Reshaping a minibinder against the chi subunit of DNA polymerase III

We start with a helical minibinder of 63 residues, which lays its first and third helices against the chi subunit of DNA polymerase III from Gammaproteobacteria. Every structure and outcome here is a computer prediction, with no laboratory measurement behind it.

The target: MTPPRVDFYVLSTSGVADVPQMACRITEKAWKSGHRVFVHTGARFTASQMDNLLWTFRAEGFVPHTVYATAANEDQYPVLVGAGSEPEGELDVVINLGDGVIPFLARCDRIVEIVADNAEDRESGRQRYRLYREKGCSLHTHRL

The starting binder: NDDDVDLDAVLEGFRAFAPFARKMGFDDLVEEFEALPPTLSKRGRLETLVSLKRRLREALAAQ

Co-folded model of the target and the binder:
Amino acid sequence: MTPPRVDFYVLSTSGVADVPQMACRITEKAWKSGHRVFVHTGARFTASQMDNLLWTFRAEGFVPHTVYATAANEDQYPVLVGAGSEPEGELDVVINLGDGVIPFLARCDRIVEIVADNAEDRESGRQRYRLYREKGCSLHTHRL
Amino acid sequence: NDDDVDLDAVLEGFRAFAPFARKMGFDDLVEEFEALPPTLSKRGRLETLVSLKRRLREALAAQ
């Protein structure tokens, strides 16, 4: 399998949305384009927080999603949210809200990284960018 | 912000969601959404759609 493409979205203080809200917008666009999406969460942005935000981030937003906890009905949802465990099957898009690079790199086509407008996040983002480059990923940066 | 909500965009968003809702067995909720009276005010229709979205969320969580 080829390494995934990685898209870094670099936010500004004059931008439209913060990190979790931008993640929801990218998720919605990816789902509407026919992609299977995993929102990879962590300690800073939890699965419960992102599950709620996907229902509430926009009144017109109807994004079919569930928290990934079991295999019972997850295959029926185009969007899964979760920390730790990787979902079964191939993923089209992973939205990375966790710490560091995604450990299941070979199982997805595209990784979305979002970088907030502060020094700590920019430094962490630069380190992840370098690591993805070393793993052979193609890298693309979008200033928002 | 509910005051800035575009009702046509909400209706369009639900239409994109409806095939999934039917697949999961919630045809009655989809039909309720599709049967919204055109005579309701904008606020009344928005309040109904918010309630329907909450009910869909609860129904999906119960599966």

From the binder's third helix, K53 hydrogen-bonds to the backbone of target W55, R58, A59 and G61, where a helix runs into a loop. Binder R57 and L60 lean on target W55. Along the first helix, binder A9 and V10 meet target E60, binder F14 and F17 meet target F62, and binder F20 and M24 reach target Y77. This is our working design until another surpasses it.

1. Binder F17 rests against target F62, V63 and P64. Would F17K strengthen the grip? No, the predicted grip is far weaker. The binder can no longer be placed reliably, probably because a charged lysine is costly to bury against three nonpolar residues. We keep F17.

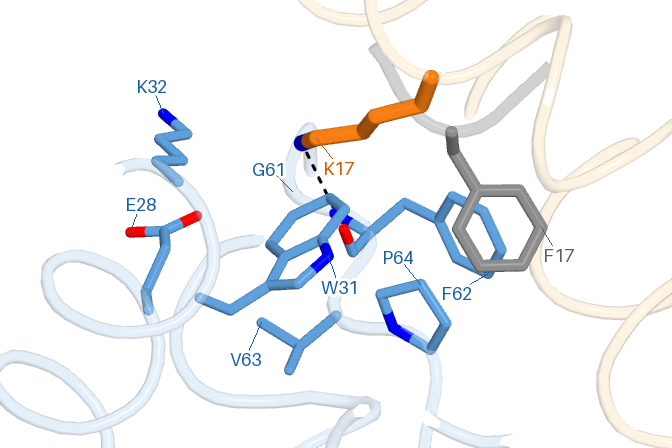
F17K near target F62, V63 and P64, with the old side chain gray, the new one orange and target residues blue. Throughout, dashed lines are the polar contacts of just the one model drawn; the text goes by what most predictions agree on, which may be fewer bonds.

2. Binder L56 grazes target F62, while binder R57 hydrogen-bonds to target N52 and lies against W55. Up, down or flat: where do L56I and R57Y take binding? Flat, by prediction, so neither is kept. The isoleucine brushes target W55, and the tyrosine holds that ring without bonding to N52. Elsewhere, binder E12 gains a salt bridge to target K32 and several packing contacts come and go, so gains may be offsetting losses.

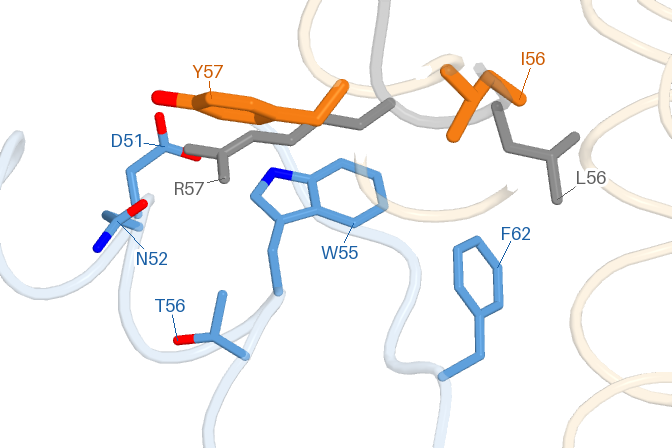
L56I and R57Y beside target N52, W55 and F62.

3. Take binder F17 again, on target F62, V63 and P64, along with binder L60, on target W55. What do F17I and L60F do to recognition? Modelled recognition looks essentially the same, and the working design stands. The isoleucine keeps target F62 and P64, while the new phenylalanine spans W55, P64 and Y77. A smaller nonpolar side chain may suffice at binder position 17, though the larger one at 60 could be compensating.

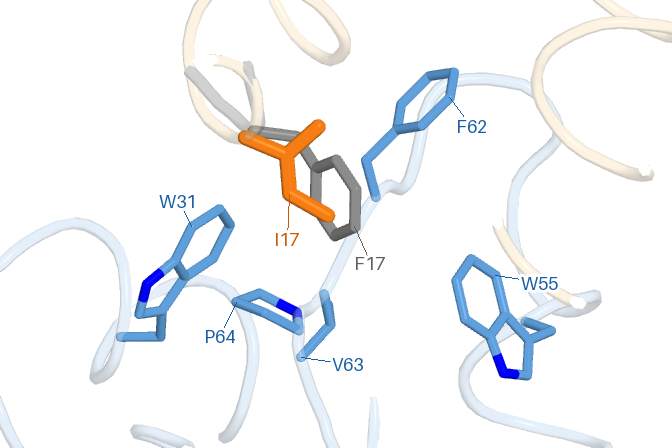
F17I among target W55, F62, V63 and P64.

4. Binder G13 lies at the edge of target E60 and F62, and binder K53 bonds to the target's loop backbone while resting on W55 and F62. We need something at least as good as the working design, so does G13F with K53Y clear that bar? No, it is predicted to fall far short, and we drop it. No dependable complex emerges. Tyrosine probably cannot reproduce lysine's bonds, although new bulk at binder position 13 could also be responsible.

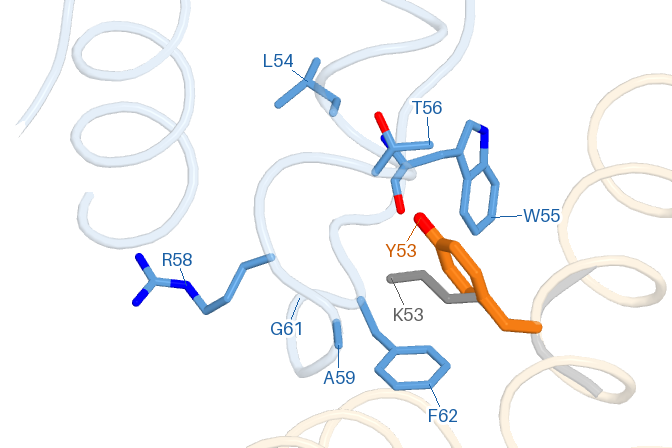
K53Y laid onto the earlier design's pose, near target W55, R58, A59, G61 and F62.

5. Binder K53 holds the target's loop backbone and shares target W55 with binder L60. What is your verdict on K53H with L60A: tighter, looser or the same? Far looser, as computed, with no settled placement, so both are discarded. Histidine is shorter than lysine and mostly uncharged, and alanine would cover little of the tryptophan. Either loss could matter.

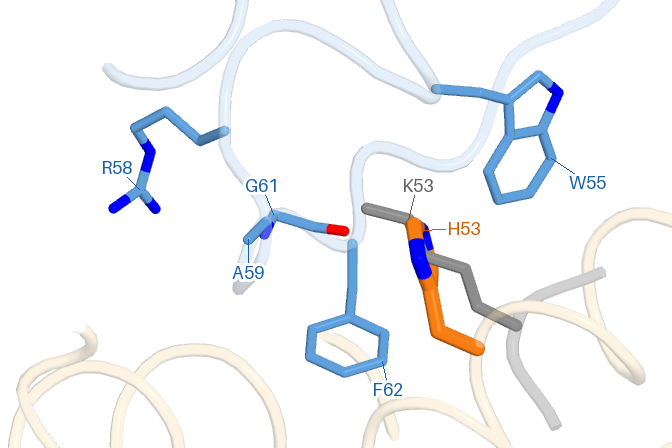
K53H beside target W55, R58, A59, G61 and F62.

6. Binder F20 touches target P64, Y77 and P78, and binder R57 engages target N52 and W55. Would F20Y with R57N give a firmer hold? No, the expected hold is much weaker, and we keep neither. The binder's position becomes uncertain. The added hydroxyl might be awkward to accommodate, or asparagine might be too short to cover target W55, but this design cannot separate the two.

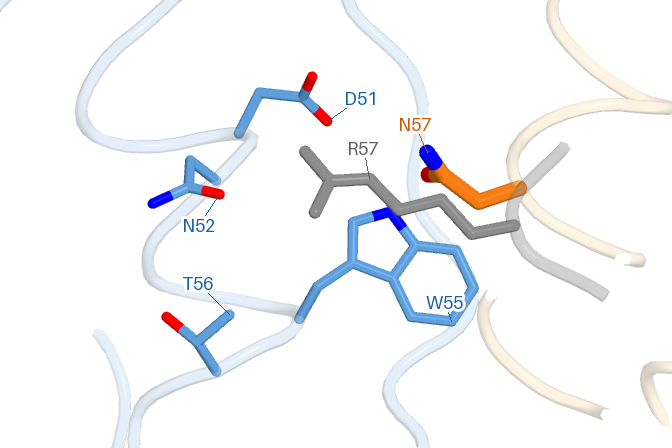
R57N overlaid on the earlier design's pose, with target D51, N52, W55 and T56.

7. Binder F17 sits on the nonpolar patch around target F62, next to where binder K53 bonds to the loop. Do F17Y and K53F send binding up, send it down or leave it flat? Sharply down in the prediction, with no convincing pose, so the working design stays. Phenylalanine has no side-chain donor for those backbone bonds, a plausible cause, though burying the tyrosine's hydroxyl may cost something too.

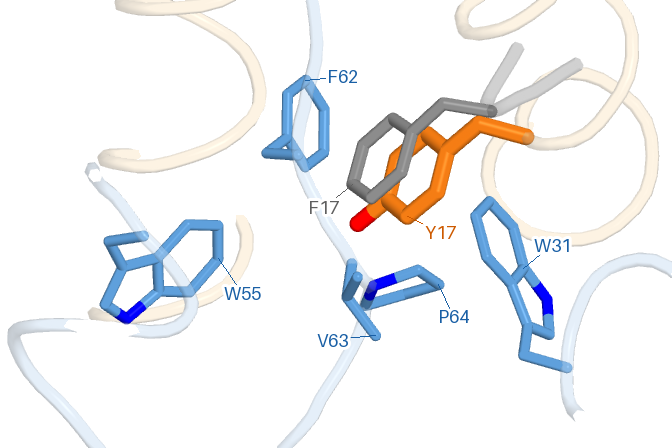
F17Y near target W31, F62, V63 and P64.

8. Binder K23 only skims target Q76, whereas binder K53 is closely engaged with the backbone between target W55 and G61. How do K23R and K53Y affect recognition? Predicted recognition suffers badly, and neither swap is retained. There is no trustworthy arrangement to inspect. Since K23R is a mild change at the rim, suspicion falls on losing K53, although that swap is not tested alone.

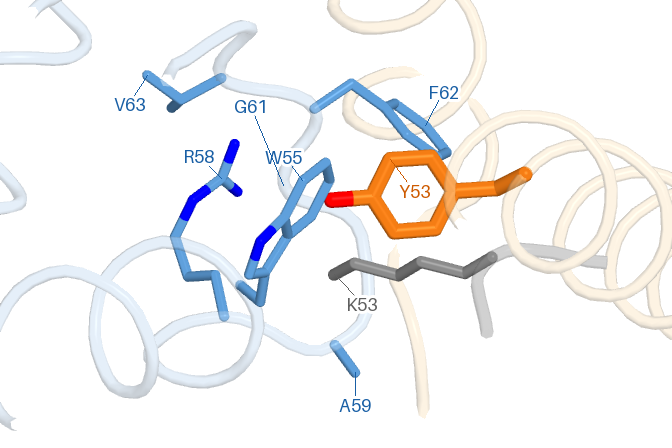
K53Y with target W55, R58, A59, G61 and F62.

9. Binder R57 lies across target W55 and bonds to N52. Is R57L alone at least as good as the working design? No, it is computed to be far worse, and arginine stays. The binder finds no clear seat. The missing hydrogen bond is an incomplete explanation, because the design with tyrosine here does without it. Perhaps short, branched leucine covers the tryptophan less well than a longer or flatter side chain.

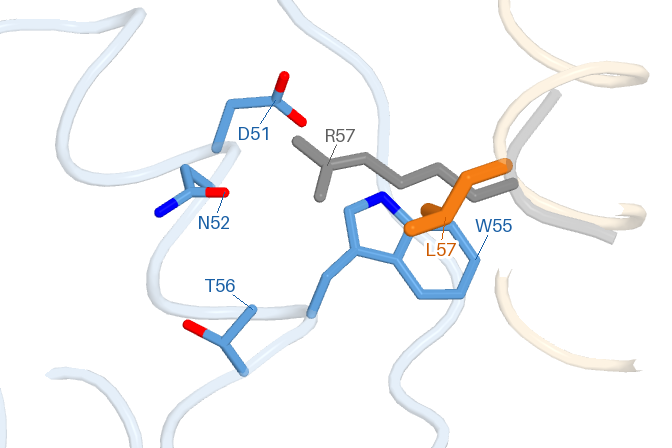
R57L placed on the earlier design's pose, beside target D51, N52 and W55.

10. Binder F20 lies on target P64, Y77 and P78, and binder M24 on target Q76 and Y77. Tighter, looser or the same with F20L and M24H? Far tighter, by prediction, and this becomes the working design. The leucine touches only target Y77, and the histidine has no consistent partner. The pose shifts: binder D6 and A9 engage target K32, the former through a salt bridge, while binder V5 replaces A9 and V10 against target E60. Less bulk near target Y77 may let the helix settle better, but the local contacts do not explain the gain, and neither swap can claim it alone.

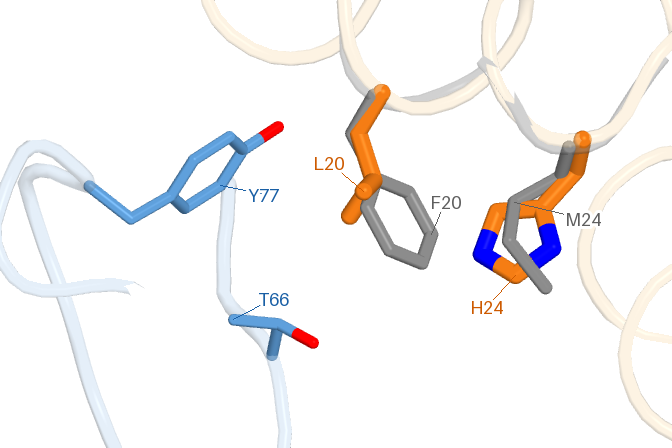
F20L and M24H near target T66 and Y77, with the old binder laid onto the new pose.

11. Binder V10 now touches target G61, and binder R57 rests on target W55. Would V10F with R57M strengthen the grip? No, predicted binding stays roughly where it was, so we take neither. The phenylalanine spreads over target E60, G61 and F62, and the methionine keeps W55. A long, flexible side chain may stand in for arginine's stem, and broader contact need not mean a better design.

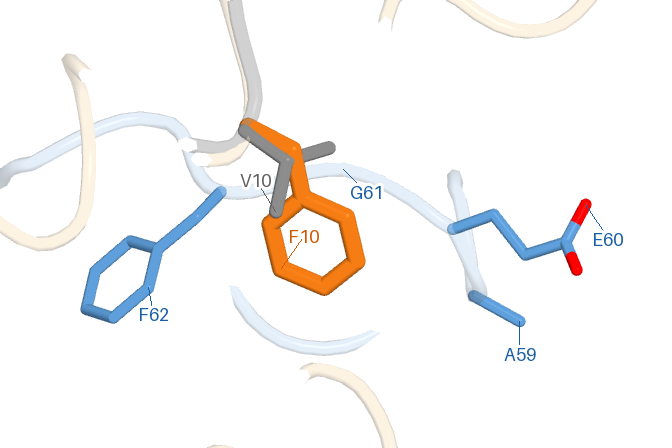
V10F alongside target A59, E60, G61 and F62.

12. Binder D6 forms a salt bridge with target K32, which binder A9 also touches. Up, down or flat for D6N with A9D? Flat, as modelled, and the working design is unchanged. The asparagine just brushes target E60, while the new aspartate pairs with target K32 and R58 but approaches the negative E28. That repulsion and the loss of the original bridge may cancel the new attractions.

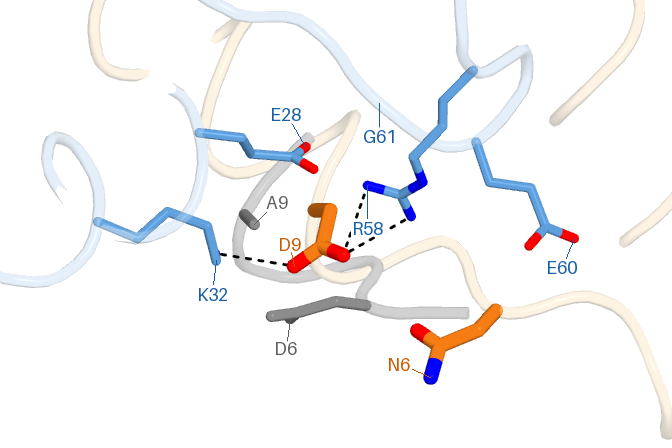
D6N and A9D among target E28, K32, R58 and E60.

13. Binder D6 pairs with target K32, and binder K53 bonds to the target's loop backbone. What happens to recognition with D6E and K53R, which both preserve charge? It is predicted to suffer greatly, and both are set aside. With no reliable pose, we can only infer that arginine's broad, flat tip fits poorly where lysine's compact one sits. The longer acid at binder position 6 may also contribute.

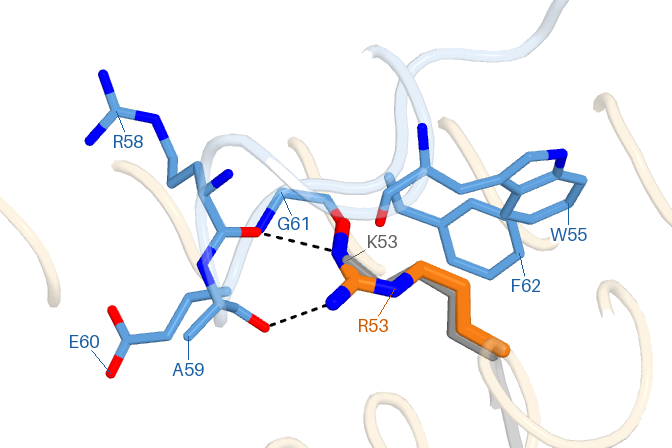
K53R beside target W55 and the loop from R58 to F62.

14. Binder L49, on the third helix, has no lasting contact with the target. Does L49F meet the standard of the working design? Yes, it is predicted to surpass it, and we carry it forward. The phenylalanine reaches target E60 and the pose shifts. Binder A9 and V10 return to E60 as binder V5 leaves it, and binder E12 takes over from D6 in bridging to target K32. The larger ring probably fills space beside the loop, lying against the glutamate's nonpolar stem.

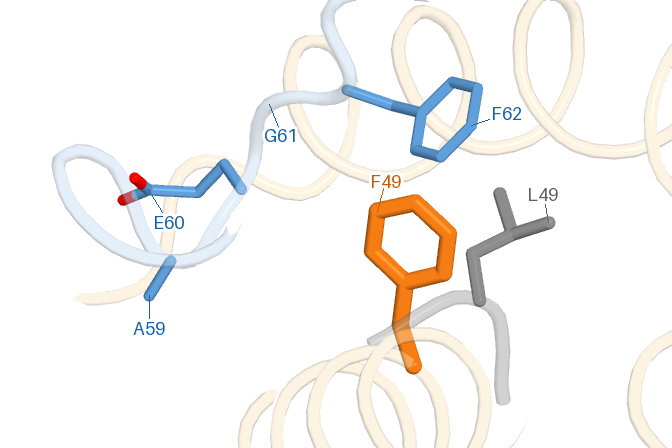
L49F next to target A59, E60, G61 and F62.

15. Binder N1 sits at the tip of the chain without a regular target partner. Your verdict on N1S: tighter, looser or the same? The same, as computed, and we leave it out. Serine makes no steady contact either, presumably because this end lies too far from the interface.

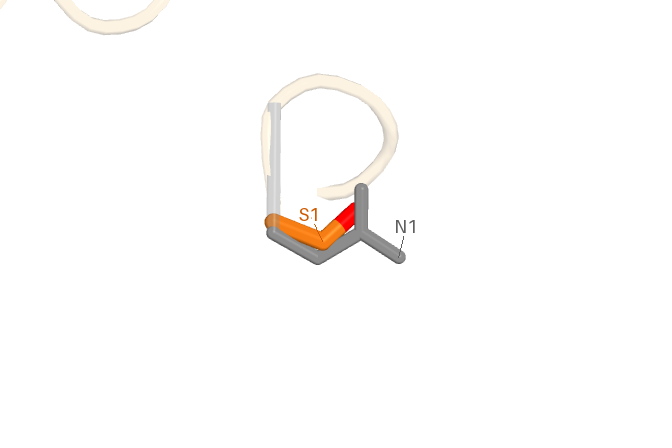
N1S, with no target residue close enough to draw.

16. Binder E47 belongs to the third helix and makes no sustained contact with the target. Would E47D strengthen the hold? No, expected binding hardly moves, so glutamate stays. Aspartate also finds no partner, and shortening a side chain here while keeping its charge probably leaves the interface undisturbed.

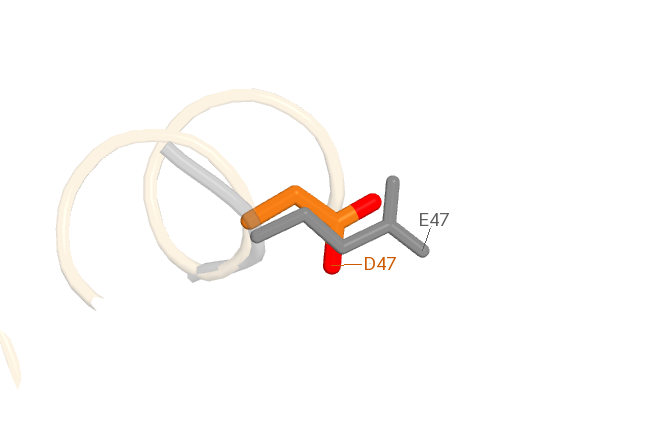
E47D, with no target residue near enough to be shown.

17. In the working design, binder F17 rests on target F62. Up, down or flat with F17D? Far down, by prediction, and we keep phenylalanine. The complex loses any well-defined arrangement. Like lysine before it, aspartate probably pays heavily for bringing a charge onto a nonpolar surface.

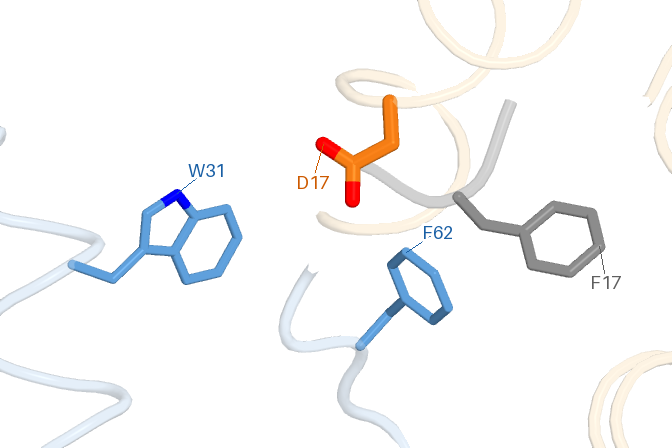
F17D laid onto the earlier design's pose, near target W31 and F62.

The best design overall is design 14, which carries F20L, M24H and L49F. It has a confidently modelled interface and is predicted to bind far better than the start.

Its sequence: NDDDVDLDAVLEGFRAFAPLARKHGFDDLVEEFEALPPTLSKRGRLETFVSLKRRLREALAAQ

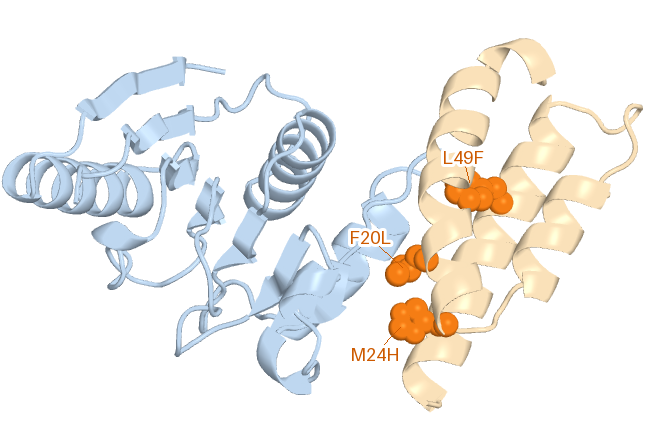
The whole final complex, with the target pale blue, the binder pale orange and the side chains changed by F20L, M24H and L49F as orange spheres.

So what does this target want? The predictions favor lysine at binder position 53, bonding to the backbone of target R58, A59 and G61. Every design replacing it fares far worse, even with arginine, though each also carries a second swap. They favor a nonpolar side chain at binder position 17 against target F62, and cover for target W55 from binder positions 56, 57 and 60. Arginine at 57 also reaches target D51 and N52 in the final complex, while tyrosine and methionine are tolerated there in paired swaps.

Around that core, the predictions favor leucine at binder position 20 together with histidine at 24, which ends up hydrogen-bonded to target Y77, and phenylalanine at 49 against target E60. A binder acid, finally E12, pairs with target K32. They argue against a charge of either sign at binder position 17, leucine at 57 and giving up K53, and they offer no reason to count extra contacts or salt bridges as gains in themselves.